Engineer: A tyrosine on a helix marks the site on our target, a DUF3303 domain-containing protein from the Terrabacteria group.

The target is: MLFHVTHIHSPETCPAHDPEQARATFGKILGSAEEIGVKLVGAWVDGPAHTAYFVVETDSAEKLFDLFYPALDIASAEISPVEDTLALFKRRFAEQKG

The starting nanobody, our first template, is: QVQLQESGGGLEQPGGSLRLSCATSGVISSDAPLGWYRQAPGKQRELVATFLSATSTKYADFVEGRFTISRDNAKNTVYLQMNGLRPEDTAVYYCHAFNWDSSARKYRDYWGQGTQVTVSS

Predicted starting complex, target first:
């Protein structure tokens, strides 16, 4: 199952001002996905908005929490299930031909 | 609607013990992460101990075997038994749940209001 993750932090907790915190939060998340068994589909940052975005694939709430808990030090994330629109259309188009 | 209420904090001497309780209400999956964080003055909030699932737990390295997380599902309560207390354990301790919110269709973090633990120096 795919999940879209939005992580918003305040200017006071922004890891861009603290390389050690950035490593302990973002670096930990980016470096841990494979070990935890979560497929990291993509990761993006909007620095001016103090917002990070992730798309991940996993089958469990435990793995979602285990991956993102390092960022709970500086903010909470919103994690929503999503579907791959391109795959959805390809599957639907193939069914119509069959 | 998940609600969390901590209790059991207080003042202790080094080497002492406390047992924290967190009463939970609302719909929480027995497999949902549920546990404890702490925040000392001027520091960031940090994990202490949590269930990752019904059968899996995680402890921070600084716990060093001194604290034990447990739960009583019949009472909807999670506990933190704290032994061998040290002055550096002084903090506000928060109960935390990571749970599915069906009305919002999102996973969310839920926090209690915290309970103060103070260990004299």
């Amino acid at each position: 199952m795919l999940f879209h993750v939005t992580h918003i932090h305040s200017p006071e907790t922004c890891p861009a001002h603290d390389p050690e915190q950035a490593r302990a939060t973002f670096g930990k998340i980016l470096g841990s996905a494979e070990e935890i068994g979560v497929k990291l589909v993509g990761a993006w940052v909007d620095g001016p908005a103090h917002t990070a975005y992730f798309v991940v694939e996993t089958d469990s709430a435990e793995k979602l929490f285990d991956l993102f808990y390092p960022a709970l030090d500086i903010a909470s994330a919103e994690i929503s299930p999503v579907e791959d629109t391109l795959a959805l259309f390809k599957r639907r188009f193939a069914e119509q031909k069959g | 609607q998940v609600q969390l209420q901590e209790s059991g904090g207080g003042l202790e001497q080094p080497g002492g013990s406390l047992r924290l309780s967190c009463a939970t209400s609302g719909v929480i999956s027995s497999d949902a992460p549920l546990g404890w964080y702490r925040q000392a003055p001027g520091k960031q909030r940090e994990l202490v101990a949590t269930f990752l699932s019904a059968t899996s737990t995680k402890y921070a390295d600084f716990v060093e075997g001194r604290f034990t997380i447990s739960r009583d599902n019949a009472k909807n309560t999670v506990y933190l038994q704290m032994n061998g207390l040290r002055p550096e354990d002084t903090a506000v301790y928060y109960c935390h749940a990571f749970n599915w919110d069906s009305s919002a269709r999102k996973y969310r973090d839920y926090w209690g209001q915290g309970t103060q633990v103070t260990v004299s120096s």

Analyst: Every structure and binding outcome here is computed, not measured. Numbering runs sequentially along each chain. That tyrosine is Tyr69, and the nanobody's CDR3 reaches from the target's nearby Phe65 to the strand holding Ile79.

Engineer: What is the expected effect of Y107F, in CDR3?

Analyst: It is expected to diminish binding. The binder's Tyr107 rests against target Phe3, Ala61 and Leu64, with a backbone hydrogen bond to Ile79. The mutant has no reliable pose, though it lacks only a hydroxyl. These contacts don't explain why.

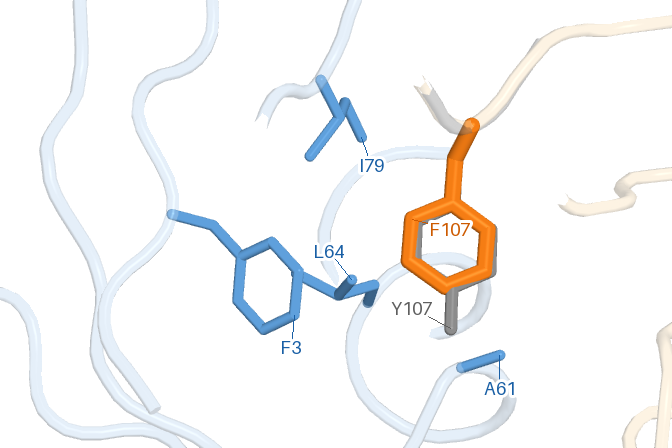
Y107F near target Phe3, Ala61, Leu64 and Ile79, with the old side chain gray, the new one orange and target residues blue. In every panel, a dashed line is a polar contact in that particular model; the text goes by what most predictions agree on, which may be fewer bonds.

Engineer: Keep, cut or indifferent on P33K/R105K/Y107F?

Analyst: Cut; predicted binding worsens sharply, with no dependable pose. Lysine brings charge where CDR1's Pro33 meets target Phe65, while CDR3's Arg105 only grazes Ser80 and Pro81. The extra damage can't be assigned to one swap.

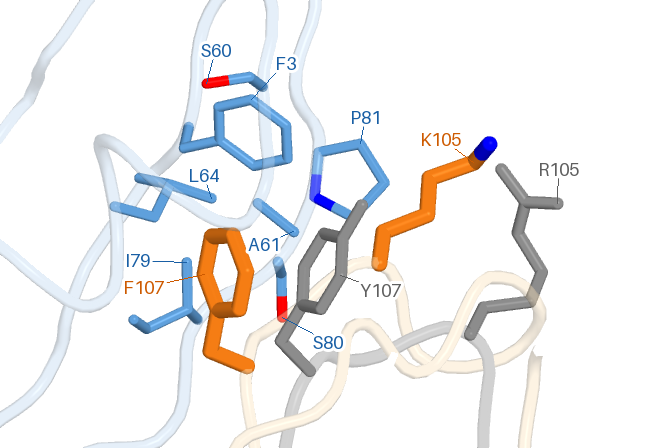
Y107F and R105K overlaid on the template's pose, near target Phe3, Ala61 and Ile79 to Pro81.

Engineer: Would S56R/T57I/H96P be worth keeping?

Analyst: Yes, predicted binding improves, and this becomes the template. In CDR3, His96 lay against target Phe65; Pro96 instead meets Tyr69 and Leu72, its backbone hydrogen-bonding to Tyr69. In CDR2, Arg56 gains a salt bridge to target Glu35, Ile57 makes no lasting contact, and Lys58 loses its bridge to Asp66. The swaps share the credit.

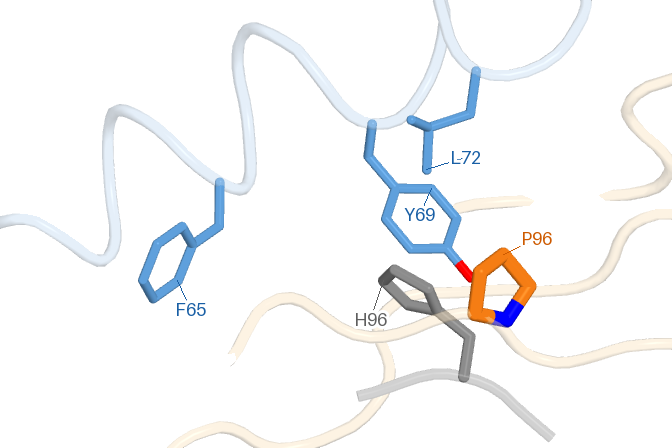
H96P with target Phe65, Tyr69 and Leu72.

Engineer: Is binding gained or reduced with F98W?

Analyst: Neither; the prediction is about level, so Phe98 stays. Both rings at this CDR3 position nestle among target Phe65, Phe68, Tyr69, Leu72, Ala77 and Ile79. This hydrophobic patch seems to accept extra bulk without rewarding it.

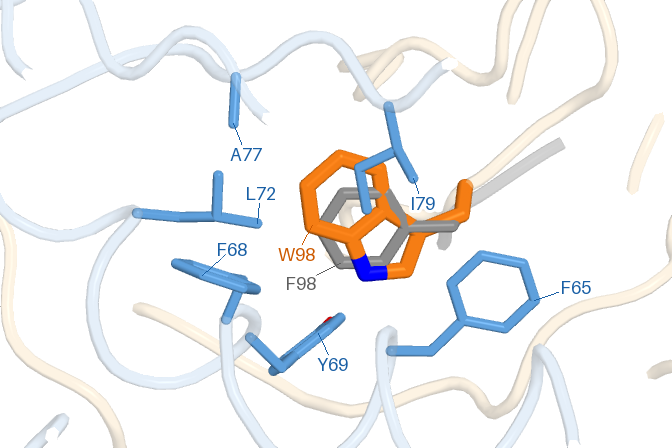
F98W among target Phe65, Phe68, Tyr69, Leu72, Ala77 and Ile79.

Engineer: Would dropping P96D mean missing a better binder?

Analyst: No; predicted binding declines steeply, and no trustworthy pose emerges. Aspartate probably pays heavily for shedding water where proline fits against target Tyr69 and Leu72.

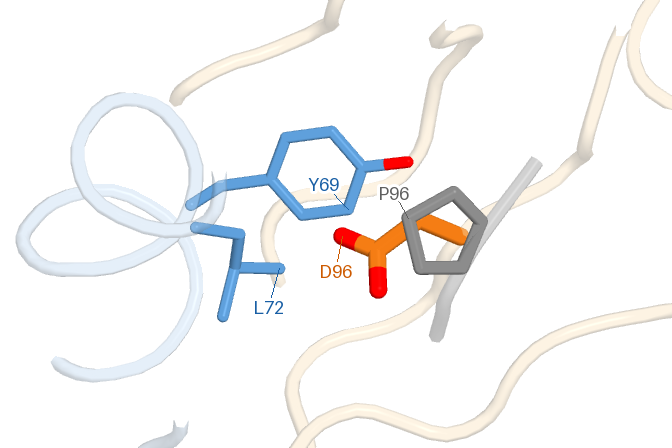
P96D overlaid on the template's pose, beside target Tyr69 and Leu72.

Engineer: Is G35L/T50Y/P96L a favourable change?

Analyst: It is predicted to be neutral, so the template stands. CDR1's Leu35 trades glycine's backbone hydrogen bond to target Tyr69 for packing, and Leu96 hardly reaches Leu72. CDR2's position 50 leaves Tyr69 to hydrogen-bond with Asp66, while framework Tyr37 and Arg45 bond to Asp73. Gains and losses may cancel.

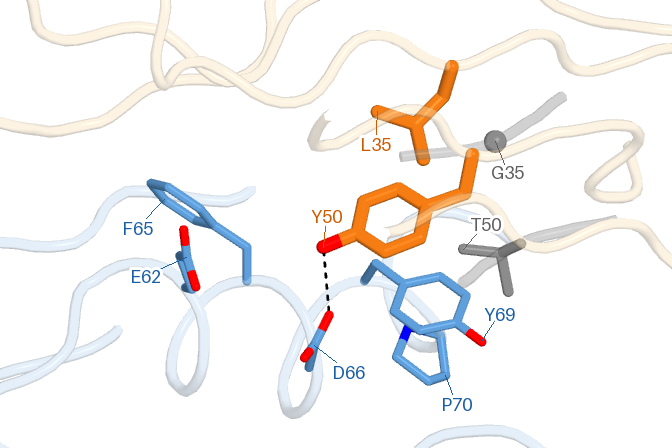
T50Y and G35L near target Phe65, Asp66 and Tyr69.

Engineer: What should L52F do to binding?

Analyst: It is expected to enhance binding, and becomes the template. CDR2's Leu52 only brushes target Ile36, Asp66 and Pro70, whereas the larger ring settles against Asp66. CDR1 also engages: Ser29 hydrogen-bonds to target Glu62, Asp31 touches it, and Ala32 meets Phe65. The ring may seat both loops better.

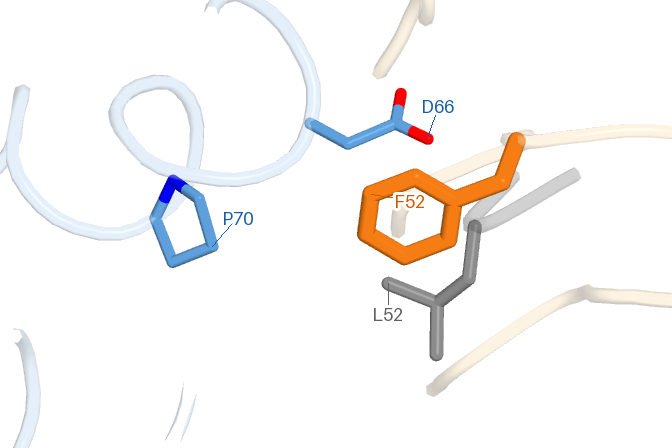
L52F near target Asp66 and Pro70, with the old binder overlaid on the new pose.

Engineer: Your call on G35L alone?

Analyst: Cut; modelled binding is far worse. Leucine again replaces the backbone bond to target Tyr69 with packing, but now the binder's Tyr37 loses hydrogen bonds to the Pro70 and Leu72 backbones. Glycine probably leaves room for Tyr69. Leucine was tolerated earlier, but with different residues at binder positions 50, 52 and 96.

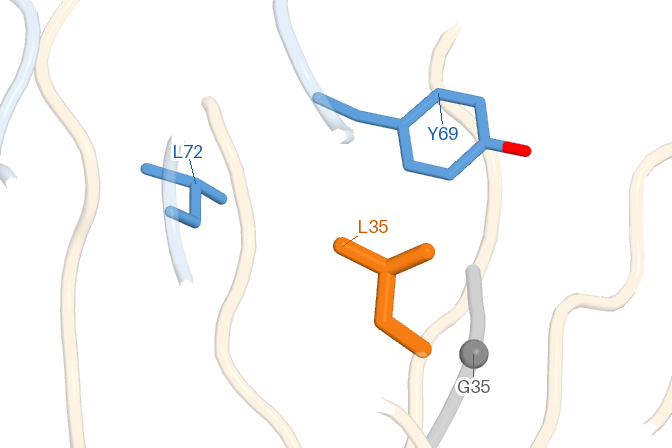
G35L beside target Tyr69 and Leu72.

Engineer: Is G35D/K58S/D109H worth adopting?

Analyst: No, predicted binding falls greatly, and the pose changes. The binder's Asp35 pairs with target Arg23 instead of bonding to Tyr69, and Ser58 loses lysine's salt bridge to Glu35. CDR3's position 109 leaves target Leu72, Ser76 and Ala77 for Glu20. New contacts need not mean a better fit.

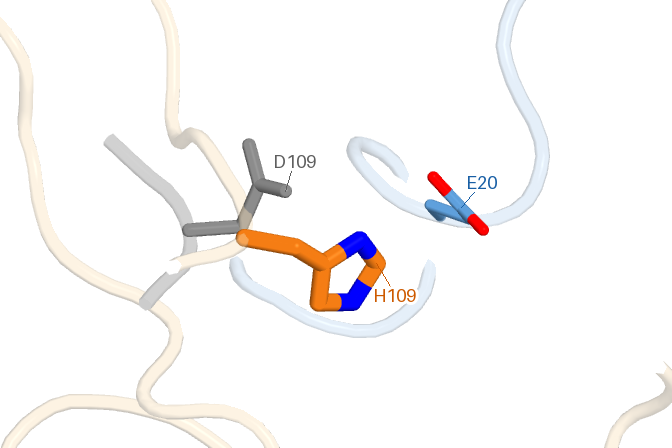
D109H near target Glu20, with the old binder overlaid on the new pose.

Engineer: Gained or reduced with P33E/L34M/K106T?

Analyst: Greatly reduced in the prediction, with no credible pose. Glutamate puts charge where Pro33 touches target Phe65 and Tyr69, and threonine removes the salt bridge from CDR3's Lys106 to Glu78. Either could hurt; the binder's Leu34 only skims Tyr69.

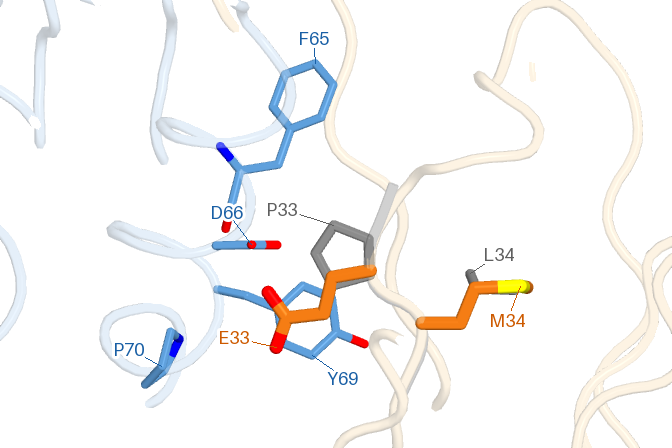
P33E and L34M overlaid on the template's pose, near target Phe65, Asp66 and Tyr69.

Engineer: Would I miss a better binder by skipping P33L/F52L/P96H?

Analyst: No, predicted binding declines. Leu33 keeps target Phe65 but loses Tyr69, Leu52 shifts from Asp66 to Tyr69, and His96 lacks proline's bond to Tyr69. CDR1's contacts with Glu62 disappear too. Two swaps restore starting residues, so Leu33 can't be judged separately.

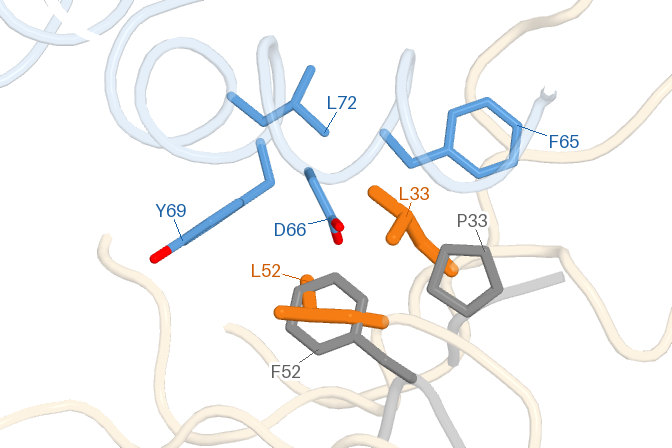
P33L and F52L near target Phe65, Asp66 and Tyr69, with the old binder overlaid on the new pose.

Engineer: Is P33M favourable?

Analyst: Neutral, by the prediction, so Pro33 stays. Methionine covers target Phe65 and Tyr69 as proline does. The binder's Phe52 picks up Ala61, Glu62 and Phe65 as CDR1 loses contacts there, apparently an even trade.

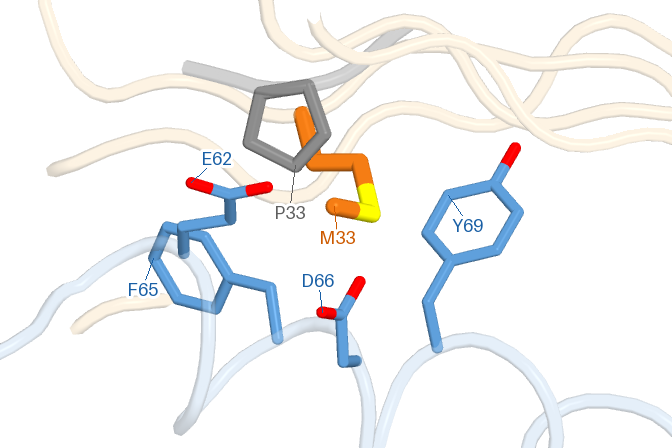
P33M near target Phe65 and Tyr69, with the old binder overlaid on the new pose.

Engineer: What effect is expected from P33M/F98R/K106R?

Analyst: Much weaker predicted binding, without a convincing pose. Met33 is tolerated alone, and Arg106 keeps a positive charge for target Glu78. Suspicion falls on Arg98, which puts charge into the hydrophobic patch phenylalanine fills.

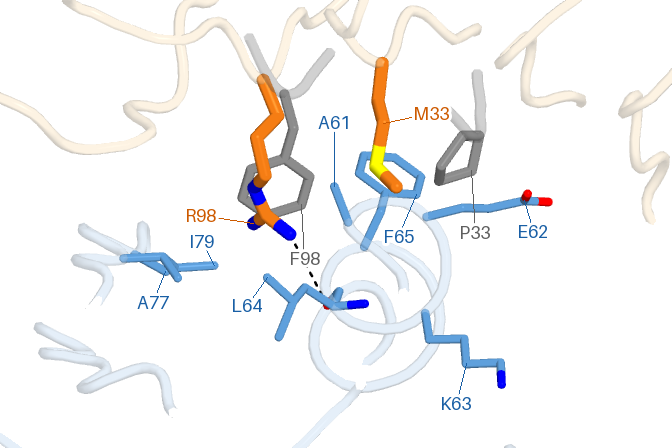
F98R and P33M near target Phe65, Ala77 and Ile79.

Engineer: Keep or cut K106R alone?

Analyst: Indifferent; predicted binding is flat, and the template stands. Arginine retains lysine's salt bridge to target Glu78 and its contact with Ser80. That strengthens the case against Arg98.

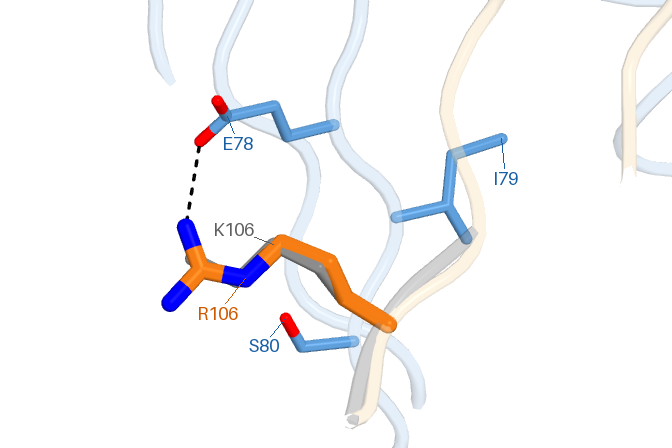
K106R with target Glu78, Ile79 and Ser80.

Engineer: Would P96V be worth having?

Analyst: No, predicted binding drops a long way. Valine loses proline's hold on target Tyr69 and Leu72, despite new salt bridges from the binder's Arg56 to Glu62 and Lys58 to Asp66. Being nonpolar isn't enough; proline's ring shape or rigid backbone probably matters.

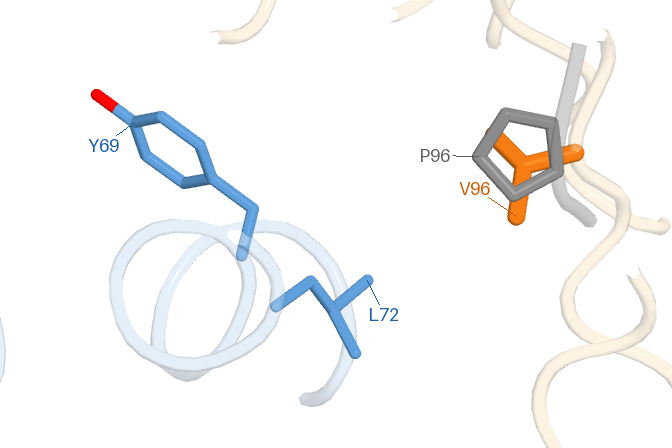
P96V beside target Tyr69 and Leu72.

Engineer: Does F98M gain or reduce binding?

Analyst: Neither; it is predicted to be about unchanged, so Phe98 remains. Methionine reaches the same target patch except Phe68, suggesting that hydrophobic bulk matters more here than aromaticity.

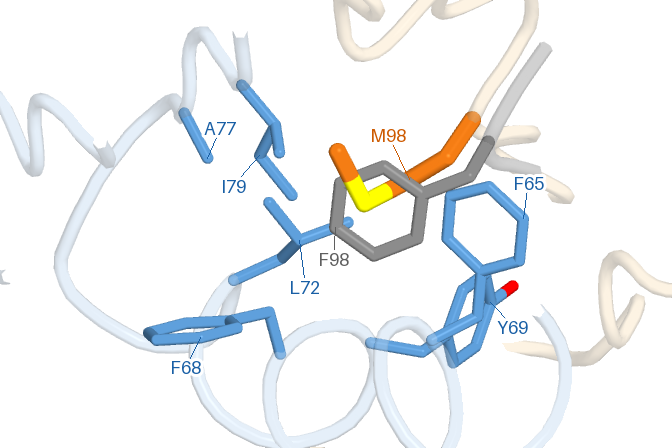
F98M among target Phe65, Phe68, Tyr69, Leu72, Ala77 and Ile79.

Engineer: Would dropping D109P cost us a better binder?

Analyst: Yes, keep it; it is predicted to bind better and becomes the template. Asp109 touches target Leu72 and Ser76 and hydrogen-bonds to Ala77's backbone, while proline keeps only Leu72. Some framework contacts go too, so contacts don't explain the gain. Proline may stiffen CDR3 or spare a charge beside leucine.

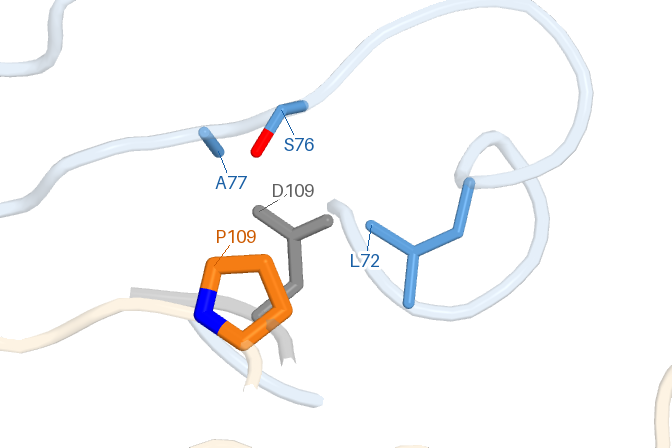
D109P near target Leu72, Ser76 and Ala77.

Engineer: Which design comes out best overall?

Analyst: The one carrying L52F/S56R/T57I/H96P/D109P, predicted to bind far better than the start, with a confidently modelled interface.

Its sequence is: QVQLQESGGGLEQPGGSLRLSCATSGVISSDAPLGWYRQAPGKQRELVATFFSATRIKYADFVEGRFTISRDNAKNTVYLQMNGLRPEDTAVYYCPAFNWDSSARKYRPYWGQGTQVTVSS

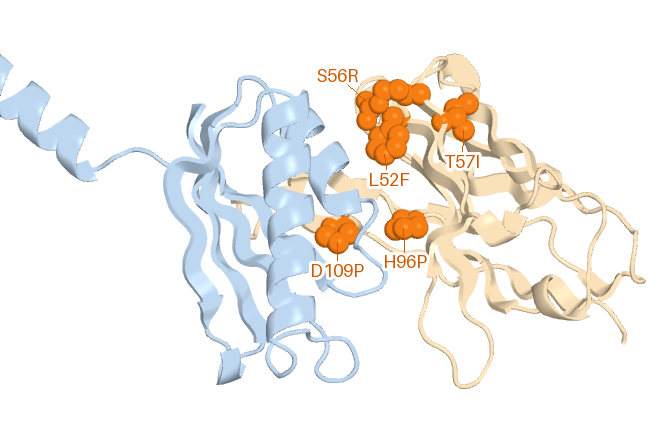
The final complex, with the target pale blue, the binder pale orange and the changed side chains as orange spheres.

Engineer: What does this target want from a binder?

Analyst: The predictions favor a close, largely nonpolar fit around target Phe65, Tyr69 and Leu72. On the binder, that means Phe, Trp or Met at 98, Pro or Met at 33, and prolines at 96 and 109. Gly35 and Pro96 offer backbone hydrogen bonds to Tyr69, while Tyr37 bonds to the target backbone nearby.

Around that core, they favor binder Phe52 against target Asp66 and Pro70, Tyr107 pairing backbones with Ile79, and Lys or Arg at 106 facing Glu78. The binder's Arg56 ends up bridging to Asp66, though its contribution is never isolated.

They disfavor Asp or Val at 96, Phe at 107, and leucine introduced alone at 35. Charges at 33 and 98 are probably also best avoided, though that evidence comes only from combined swaps.